Antibody Fv mutants against tail completion protein gp17

The target is tail completion protein gp17 from Bacillaceae: MDSLDMFYQALKADPYISEQVGPRIKYYEYPESGDVDKPYMVLEEIAPSEPGSYADGTWLTLSVFVHVEIWSPNRTTTRLLAEKVRDHIWDTFKIRQVGGLTEYDNEVFRDARRYQGSVYREDLDQL

The starting Fv, numbered sequentially along each chain, is: VH: EVQLVQSGRGLVRPGGSLRLSCAASGFTISDANMSWVRQGPGMGLEWVSTILVVNSLKYYVDSVKGRFTISRDNSKDTLFLHMTSLRAEDTAVYYCAKLNTTPDEDDYFDSWGQGTLVTVSS VL: DIVMTQSPSTLSASVGDRVTITCRASQSSDSWLAWYQQKPGKAPKLLMYKISKLHTGVPSRFSGSGSGTEFTLTISSLQTDDFATYYCQKDLASIFTFGPGTKVEIK

Backbone model:
């Protein structure tokens, strides 16, 4: 299970995020050749997923700890995107926002939030 | 080499049920996003459903929501589409397909099964 | 939802002709675009993705271009193997939409 792929696939499915950001969701860094006049998003894994919730000689969950940055030249768009990410990640995975900051520099707004939680293993449904 | 082999054709009365299967080889189905795409007689392609690797998240076209269920059996590398409350409009060839979803590339269907004809008629 | 259109719906051409197929989206979505080839009685095959990137094994006579709401597939010199129906495909919010298809026939 890849936590960045989890976030990417879920975020891409939200209509507002998909409309505003399109293909501009990248892992770790946004390329220098990328369009910066439109909203873009950067995902980063803060820590590798770790097993948890042990029972019957096996583990049931994996930890998730992911950083999501949103960059945009528009304050309202940046805030709405960040709120959509927060709400959508919670609705999809029950992973909560555990920190964040906002920043304005060189006519660009940045919203950077951290998300932490646990998800059940995908192979537990073999019964 | 990636292969998707579908089984069974179905003739079903309206209101009936049918389960389609698609066996994968050349990759592990639990590591791949999978979809069903259908094509009515003389018609173009219509996406029906997707199951993601991530939490087995499932998406459906509106016309089949509540009637169709996508699932997979990872021990047999097999994808399923369970169809209920079938209508004449559901008559089509149903293809299973492997969906590519990486952030460096857009979403596209890079491998297709041979298709299964489903006929819904009295 | 995105509505996709294709033009022409049917195209008659001879071997060696240059063929151009157009796909239009009802709205711009910054997502990329894929093309599929389908022969009668067969499953579709991926031809191109990311607007212009050829899938493995696809001949270089196929090319793609476009942006925004208008995209084209070009066959520089039509071969007998190229008589088929061609579909474009885009996605928005993980909902996939195909164009209605363009049938390329022998003149």
């Amino acid at each position: 299970m890849d936590s960045l792929d989890m976030f990417y696939q879920a975020l891409k499915a939200d209509p507002y995020i998909s409309e505003q950001v399109g293909p501009r969701i990248k892992y770790y860094e946004y390329p220098e050749s990328g369009d910066v006049d439109k909203p873009y998003m950067v995902l980063e894994e803060i820590a590798p997923s770790e097993p948890g919730s042990y029972a019957d000689g096996t583990w049931l969950t994996l930890s998730v700890f992911v950083h999501v940055e949103i960059w945009s030249p528009n304050r309202t768009t940046t805030r709405l995107l960040a709120e959509k990410v927060r709400d959508h990640i919670w609705d999809t995975f029950k992973i909560r926002q555990v920190g964040g900051l906002t920043e304005y520099d060189n006519e660009v707004f940045r919203d950077a939030r951290r998300y932490q939680g646990s998800v059940y293993r995908e192979d537990l449904d073999q019964l | 080499e990636v292969q998707l082999v579908q089984s069974g054709r179905g003739l079903v009365r309206p209101g009936g049920s049918l389960r389609l299967s698609c066996a994968a080889s050349g990759f592990t189905i639990s590591d791949a996003n999978m979809s069903w795409v259908r094509q009515g007689p003389g018609m173009g392609l219509e996406w029906v459903s997707t199951i993601l690797v991530v939490n087995s998240l499932k998406y459906y076209v509106d016309s089949v929501k509540g009637r169709f269920t996508i699932s997979r059996d990872n021990s047999k590398d097999t994808l399923f589409l369970h169809m209920t409350s079938l209508r004449a409009e559901d008559t089509a060839v149903y293809y299973c397909a492997k969906l590519n979803t990486t952030p460096d590339e857009d979403d596209y269907f890079d491998s297709w099964g041979q298709g299964t004809l489903v006929t819904v008629s009295s | 939802d995105i509505v996709m259109t294709q033009s022409p719906s049917t195209l008659s051409a001879s071997v060696g002709d240059r063929v151009t197929i157009t796909c239009r989206a009802s709205q711009s979505s910054d997502s990329w675009l894929a093309w599929y080839q389908q022969k009668p009685g067969k499953a579709p095959k991926l031809l191109m993705y990311k607007i212009s990137k050829l899938h493995t094994g696809v001949p270089s006579r196929f090319s793609g271009s476009g942006s925004g709401t208008e995209f084209t597939l070009t066959i520089s010199s039509l071969q007998t193997d190229d008589f088929a129906t061609y579909y474009c495909q885009k996605d928005l919010a993980s909902i996939f939409t195909f164009g209605p298809g363009t049938k390329v026939e022998i003149k």

All structures and outcomes here are model predictions, and none has been checked by experiment.

1. With heavy-chain N33H, predicted engagement of the target intensifies greatly. The CDR-H1 asparagine only grazes target Q9, whereas histidine packs against it and hydrogen-bonds to target D5. Heavy-chain L52 also gains contact with Q9, while V54 and N55 lose some packing. The polar ring may help seat the Fv at this stage, and the mutant becomes the working design.

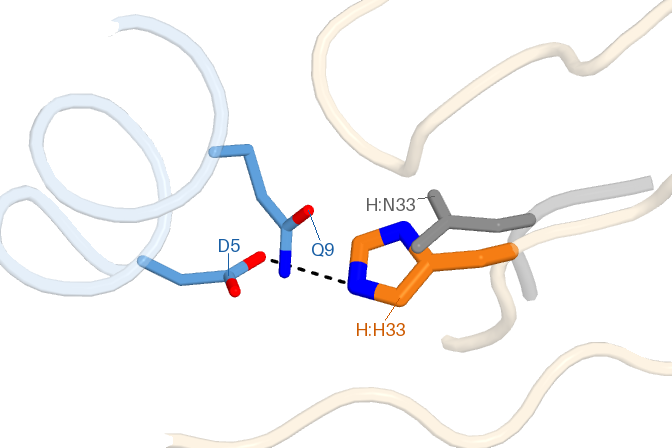
Heavy-chain N33H beside target D5 and Q9, with the old side chain gray, the new one orange and target residues blue. Throughout, dashed lines are the polar contacts of just the one model drawn; some don't hold up in repeat predictions, and the text doesn't count them.

2. Relative to the working design, heavy-chain P103R plus light-chain S94P makes the predicted interaction much weaker, and no reliable pose emerges. P103 in CDR-H3 lies against target Y8, K26 and Y27, and S94 in CDR-L3 against target A13. Arginine may fit poorly beside the lysine, or the new proline may distort its loop. Neither is kept.

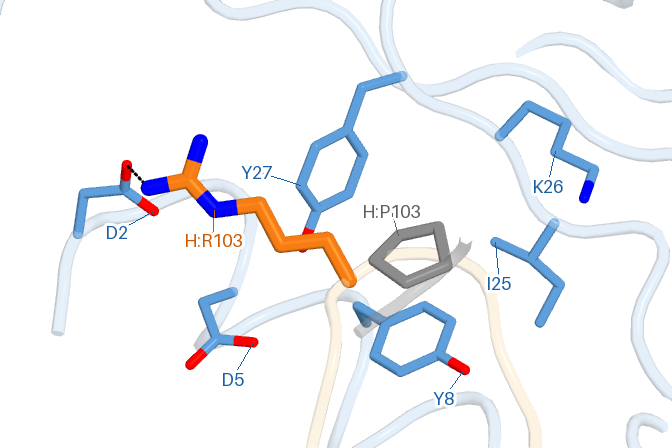
Heavy-chain P103R with target Y8, K26 and Y27.

3. For heavy-chain D104Y plus light-chain D30V, the prediction is sharply reduced binding, with no dependable placement. D104 hardly reaches target K26, but D30 in CDR-L1 packs against target P23 and forms salt bridges to R24 and K38. Valine cannot pair with those charges, though the tyrosine may share the blame. Both are dropped.

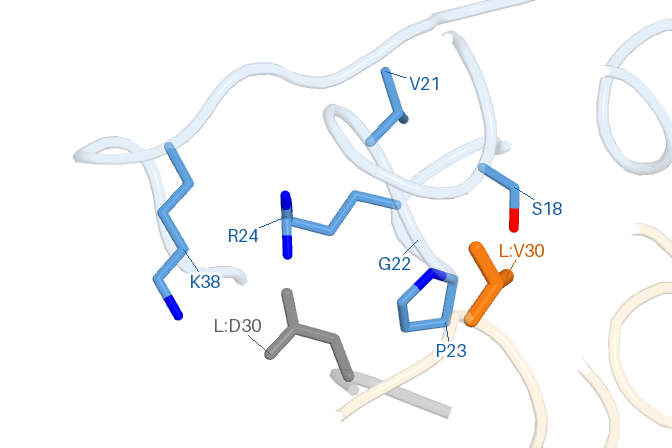
Light-chain D30V, laid onto the earlier pose, with target P23, R24 and K38.

4. The predicted effect of light-chain S94I is much weaker binding. Serine sits against target A13, and this mutation alone leaves the complex without a credible pose. The site probably accommodates a bulky, branched hydrocarbon poorly, so serine stays.

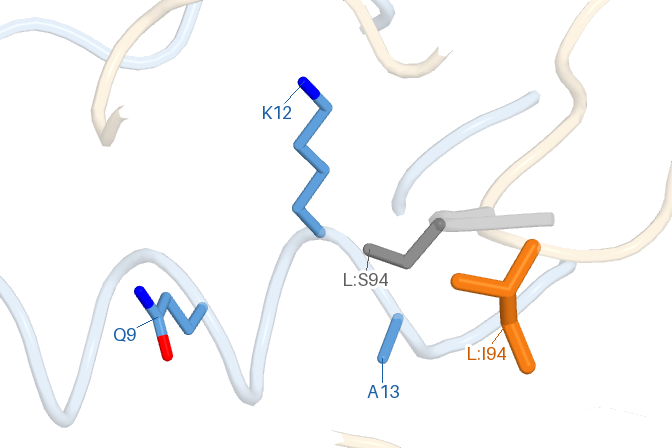
Light-chain S94I with target Q9, K12 and A13.

5. Set against the working design, heavy-chain Y59P+D107E plus light-chain A93L is predicted to bind far less well, and its placement is uncertain. Y59 and A93 both contact target A13, the A93 backbone hydrogen-bonds to target S18, and D107 pairs with target K12. Proline removes an aromatic surface, while the other side chains grow and may crowd the target. None is kept.

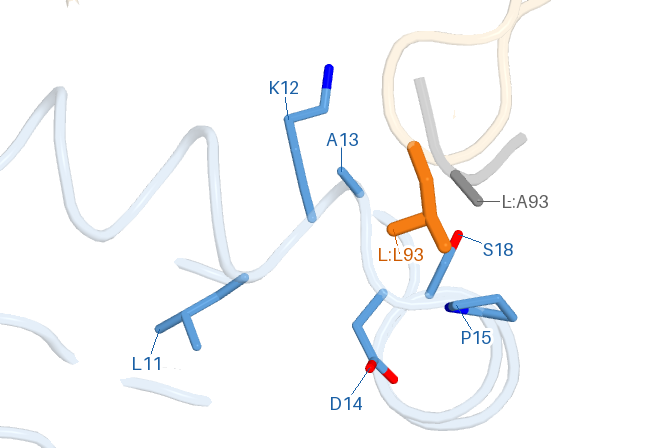
Light-chain A93L, laid onto the earlier pose, with target A13, P15 and S18.

6. Modelled engagement wanes steeply with heavy-chain L57I+D104Y plus light-chain S31G. L57 in CDR-H2 rests on target F93, while D104 and S31 only brush target K26 and P23, respectively. D104Y has failed in other company too, which makes it a suspect, but without a trustworthy pose the cause remains open. The working design stands.

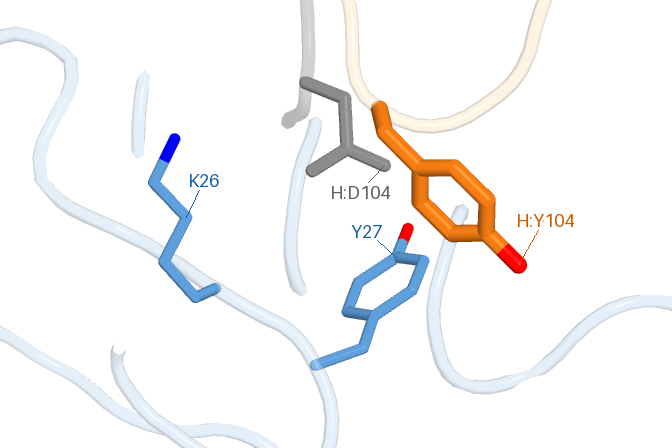
Heavy-chain D104Y, laid onto the earlier pose, with target K26 and Y27.

7. Heavy-chain Y59K plus light-chain A93T+S94I makes the predicted interaction far weaker, with no settled pose. All three original residues gather around target A13. Since S94I is damaging by itself, this discarded mutant says little about the lysine or threonine.

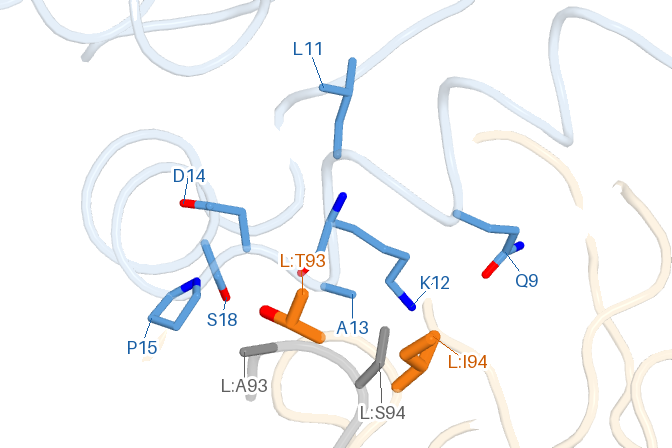
Light-chain A93T+S94I, laid onto the earlier pose, with target A13, P15 and S18.

8. The prediction for heavy-chain P103F plus light-chain D30E+S31V is a large loss of binding, and the Fv cannot be placed reliably. Phenylalanine replaces the compact proline against target Y8 and Y27, glutamate lengthens the acid facing target R24 and K38, and valine adds bulk near target P23. Keeping the charge is not enough in this combination, perhaps because shape also matters. All are dropped.

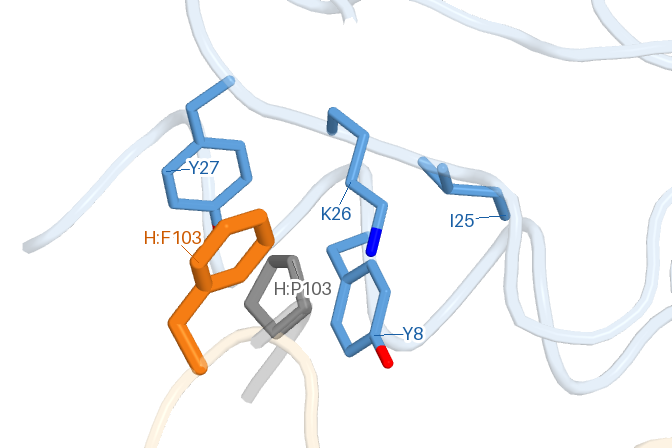
Heavy-chain P103F with target Y8, K26 and Y27.

9. The expected effect of heavy-chain N55L+T101S is stronger binding. N55 in CDR-H2 offers just a backbone hydrogen bond to target E122. Leucine keeps it and packs against target M6, F93, V119 and E122, a largely hydrophobic patch. S101 retains the threonine's hydrogen bonding to target Q9 but loses that to K12. The added packing is a plausible cause, though the mutations are not separated, and both enter the working design.

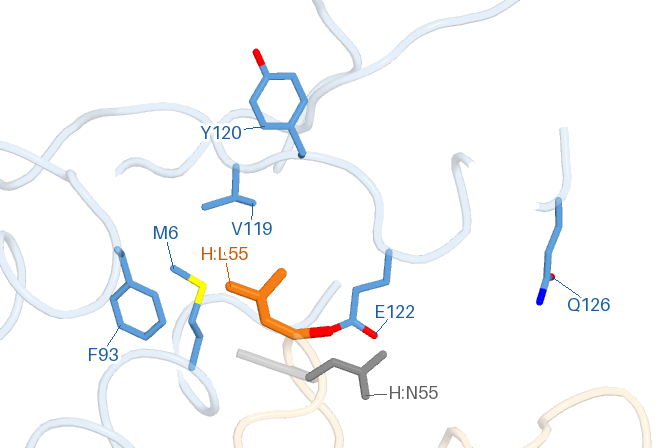
Heavy-chain N55L with target M6, F93, V119 and E122.

10. Against that design, heavy-chain V53A+D107S plus light-chain L92F proves superior in predicted binding. The phenylalanine in CDR-L3 extends leucine's contact with target S18 to E19. S107 trades a salt bridge to target K12 for a hydrogen bond, and light-chain S94 now bonds to that lysine too. Position 53 is marginal with either side chain. Broader packing and a rearranged K12 site may both contribute, and all three mutations are carried forward.

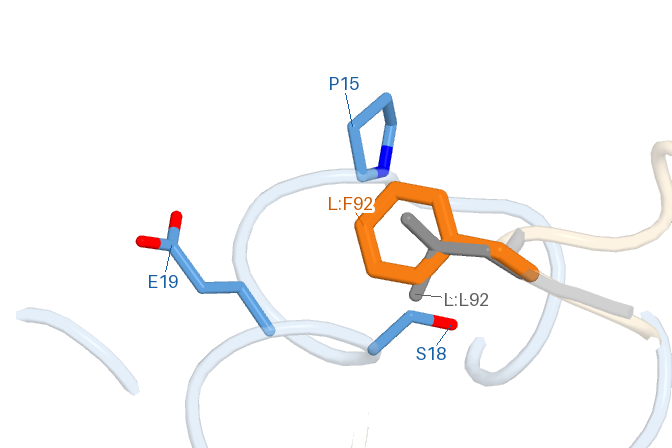
Light-chain L92F with target P15, S18 and E19.

11. Predicted engagement persists essentially unchanged with light-chain S29N. The CDR-L1 serine has no steady contact, and asparagine merely skims target G22 and P23. Small gains and losses elsewhere, including loss of a salt bridge between heavy-chain D104 and target K26, seem to have little net effect. It is not adopted.

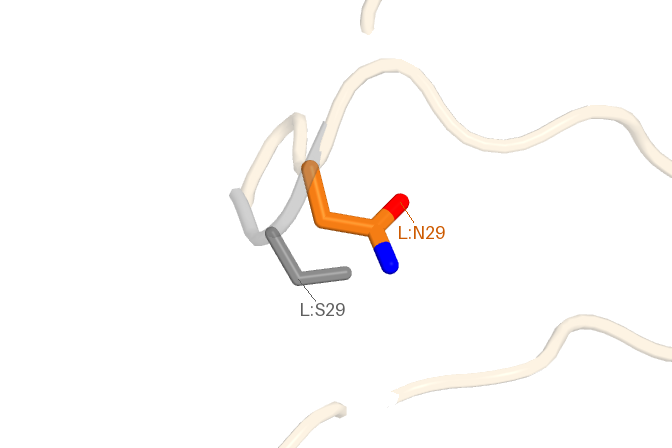
Light-chain S29N, with no target residue close enough to draw.

12. Heavy-chain E105T makes the modelled interaction neither stronger nor weaker. Neither side chain holds a contact from this CDR-H3 position. The heavy-chain D104 salt bridge and the packing of light-chain W32 on target P23 both lapse, suggesting that neither is decisive. Glutamate stays.

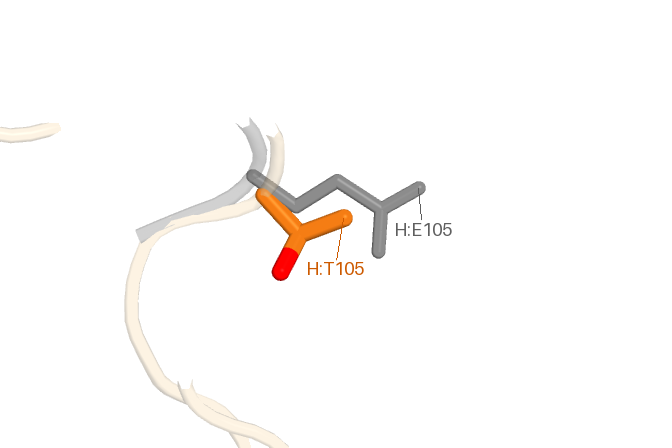
Heavy-chain E105T, with no target residue close enough to draw.

13. Heavy-chain D106G is predicted to do little to binding. In the working design this aspartate only grazes target K12, and glycine has no steady contact. Other residues already hold the lysine, which probably makes this acid dispensable. The mutation is not kept.

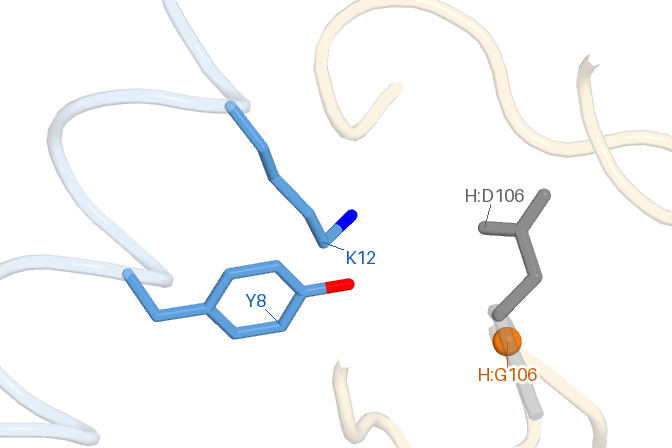
Heavy-chain D106G with target Y8 and K12.

14. The computed effect of the reversion heavy-chain H33N is that binding stays about the same. The hydrogen bond to target D5 disappears and packing on Q9 fades to a light touch. The contacts do not explain why histidine matters so much earlier and so little here, although the intervening mutations may now support the pose. H33 remains.

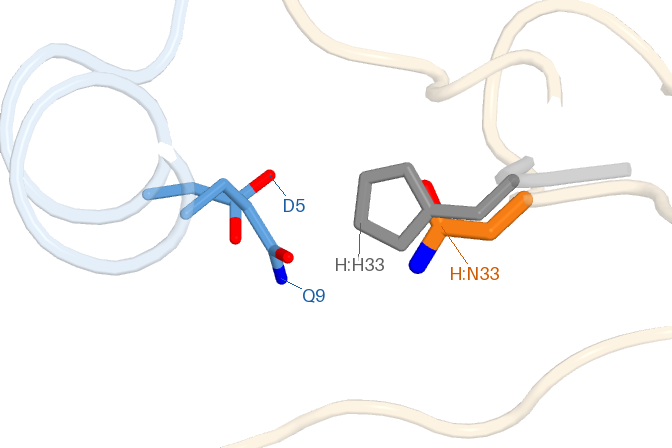
Heavy-chain H33N with target D5 and Q9.

15. Light-chain S94N is indistinguishable from the working design in predicted binding. Asparagine keeps the hydrogen bond to target K12 and the contact with A13, and adds a bond to the Q9 backbone. Loss of the bond from light-chain A93 to target S18 may offset that. A modest, neutral polar side chain seems acceptable here, but serine is retained.

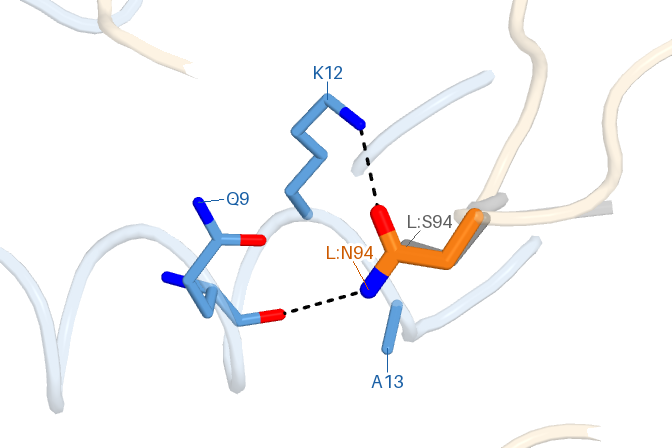
Light-chain S94N with target Q9, K12 and A13.

16. With heavy-chain H33F plus light-chain S31E+S94T, predicted engagement wanes markedly. Phenylalanine still packs on target Q9 but cannot hydrogen-bond to D5, threonine loses the bond to target K12, and glutamate makes only glancing contacts. CDR-H2 also loses contacts with target D5, Q9 and E122. Since H33N gives up the D5 bond harmlessly, ring bulk or branching at position 94 may matter more, though neither is isolated. None is kept.

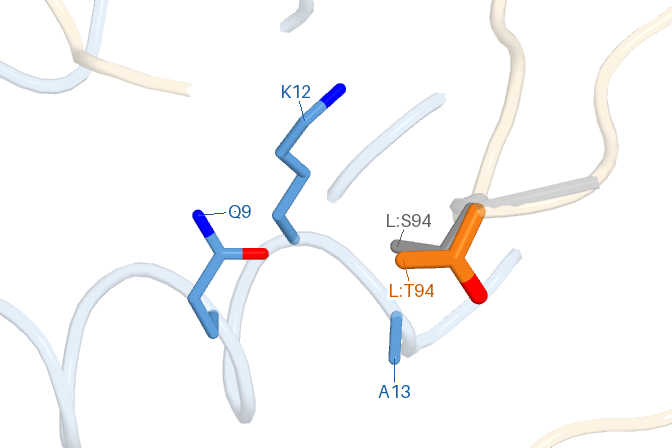
Light-chain S94T with target Q9, K12 and A13.

17. Light-chain D91E+F92H+S94D makes the predicted interaction much weaker. E91 preserves the salt bridge to target K12 and D94 adds another, but histidine loses the contact with target E19, and light-chain A93 loses its backbone bond to target S18. Extra charge apparently cannot make up for a poorer CDR-L3 fit, and the working design is unchanged.

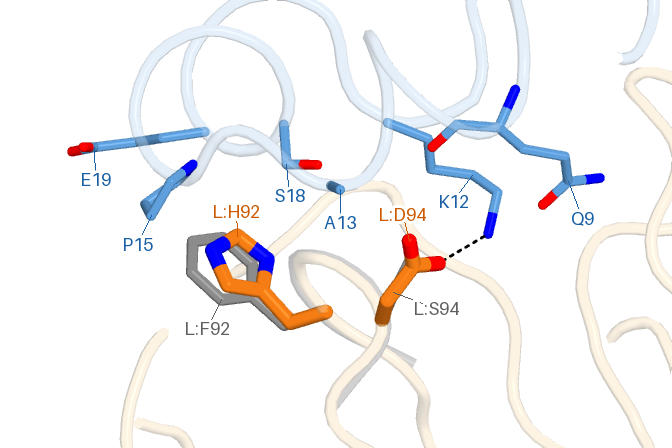
Light-chain F92H+S94D with target K12, A13, S18 and E19.

The best design overall is mutant 10, which carries heavy-chain N33H+V53A+N55L+T101S+D107S plus light-chain L92F. It has a confidently modelled interface and is predicted to bind far better than the starting Fv.

Its sequence is: VH: EVQLVQSGRGLVRPGGSLRLSCAASGFTISDAHMSWVRQGPGMGLEWVSTILAVLSLKYYVDSVKGRFTISRDNSKDTLFLHMTSLRAEDTAVYYCAKLNSTPDEDSYFDSWGQGTLVTVSS VL: DIVMTQSPSTLSASVGDRVTITCRASQSSDSWLAWYQQKPGKAPKLLMYKISKLHTGVPSRFSGSGSGTEFTLTISSLQTDDFATYYCQKDFASIFTFGPGTKVEIK

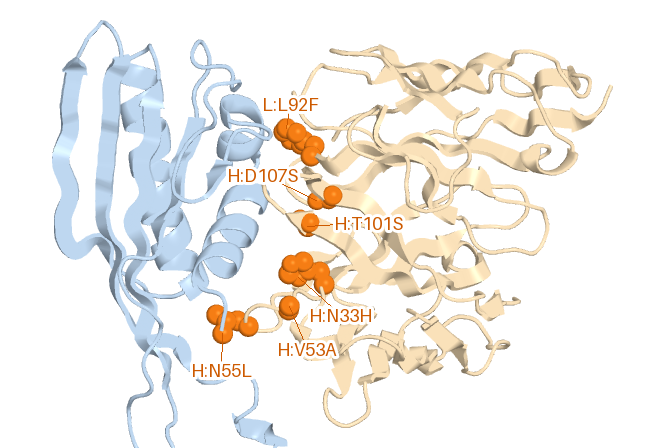
The final complex, with the target pale blue, the Fv pale orange and side chains that differ from the start as orange spheres.

The predictions favor a binder that covers the target helix running from D5 to A13 and grips the surfaces on either side. Target Q9 is met by heavy-chain H33 and S101, though the histidine matters less once the other mutations are in. Target K12 is served by light-chain D91, with neutral hydrogen-bonding partners at light-chain 94 and heavy-chain 107.

On one flank, the models favor hydrophobic side chains at heavy-chain 54, 55 and 57 over target M6, F93 and V119. Elsewhere they favor an aromatic at light-chain 92 against target S18 and E19. Heavy-chain P103 against target Y8 and Y27, light-chain D30 against R24 and K38, and heavy-chain Y59 and light-chain A93 near A13 and P15 look worth preserving, although their replacements fail only in combinations.

The clearest thing to avoid is isoleucine at light-chain 94, where serine or asparagine is preferred. Packing more acid around target K12 shows no predicted benefit, and the changes tried at light-chain 29 and heavy-chain 105 and 106 make little difference.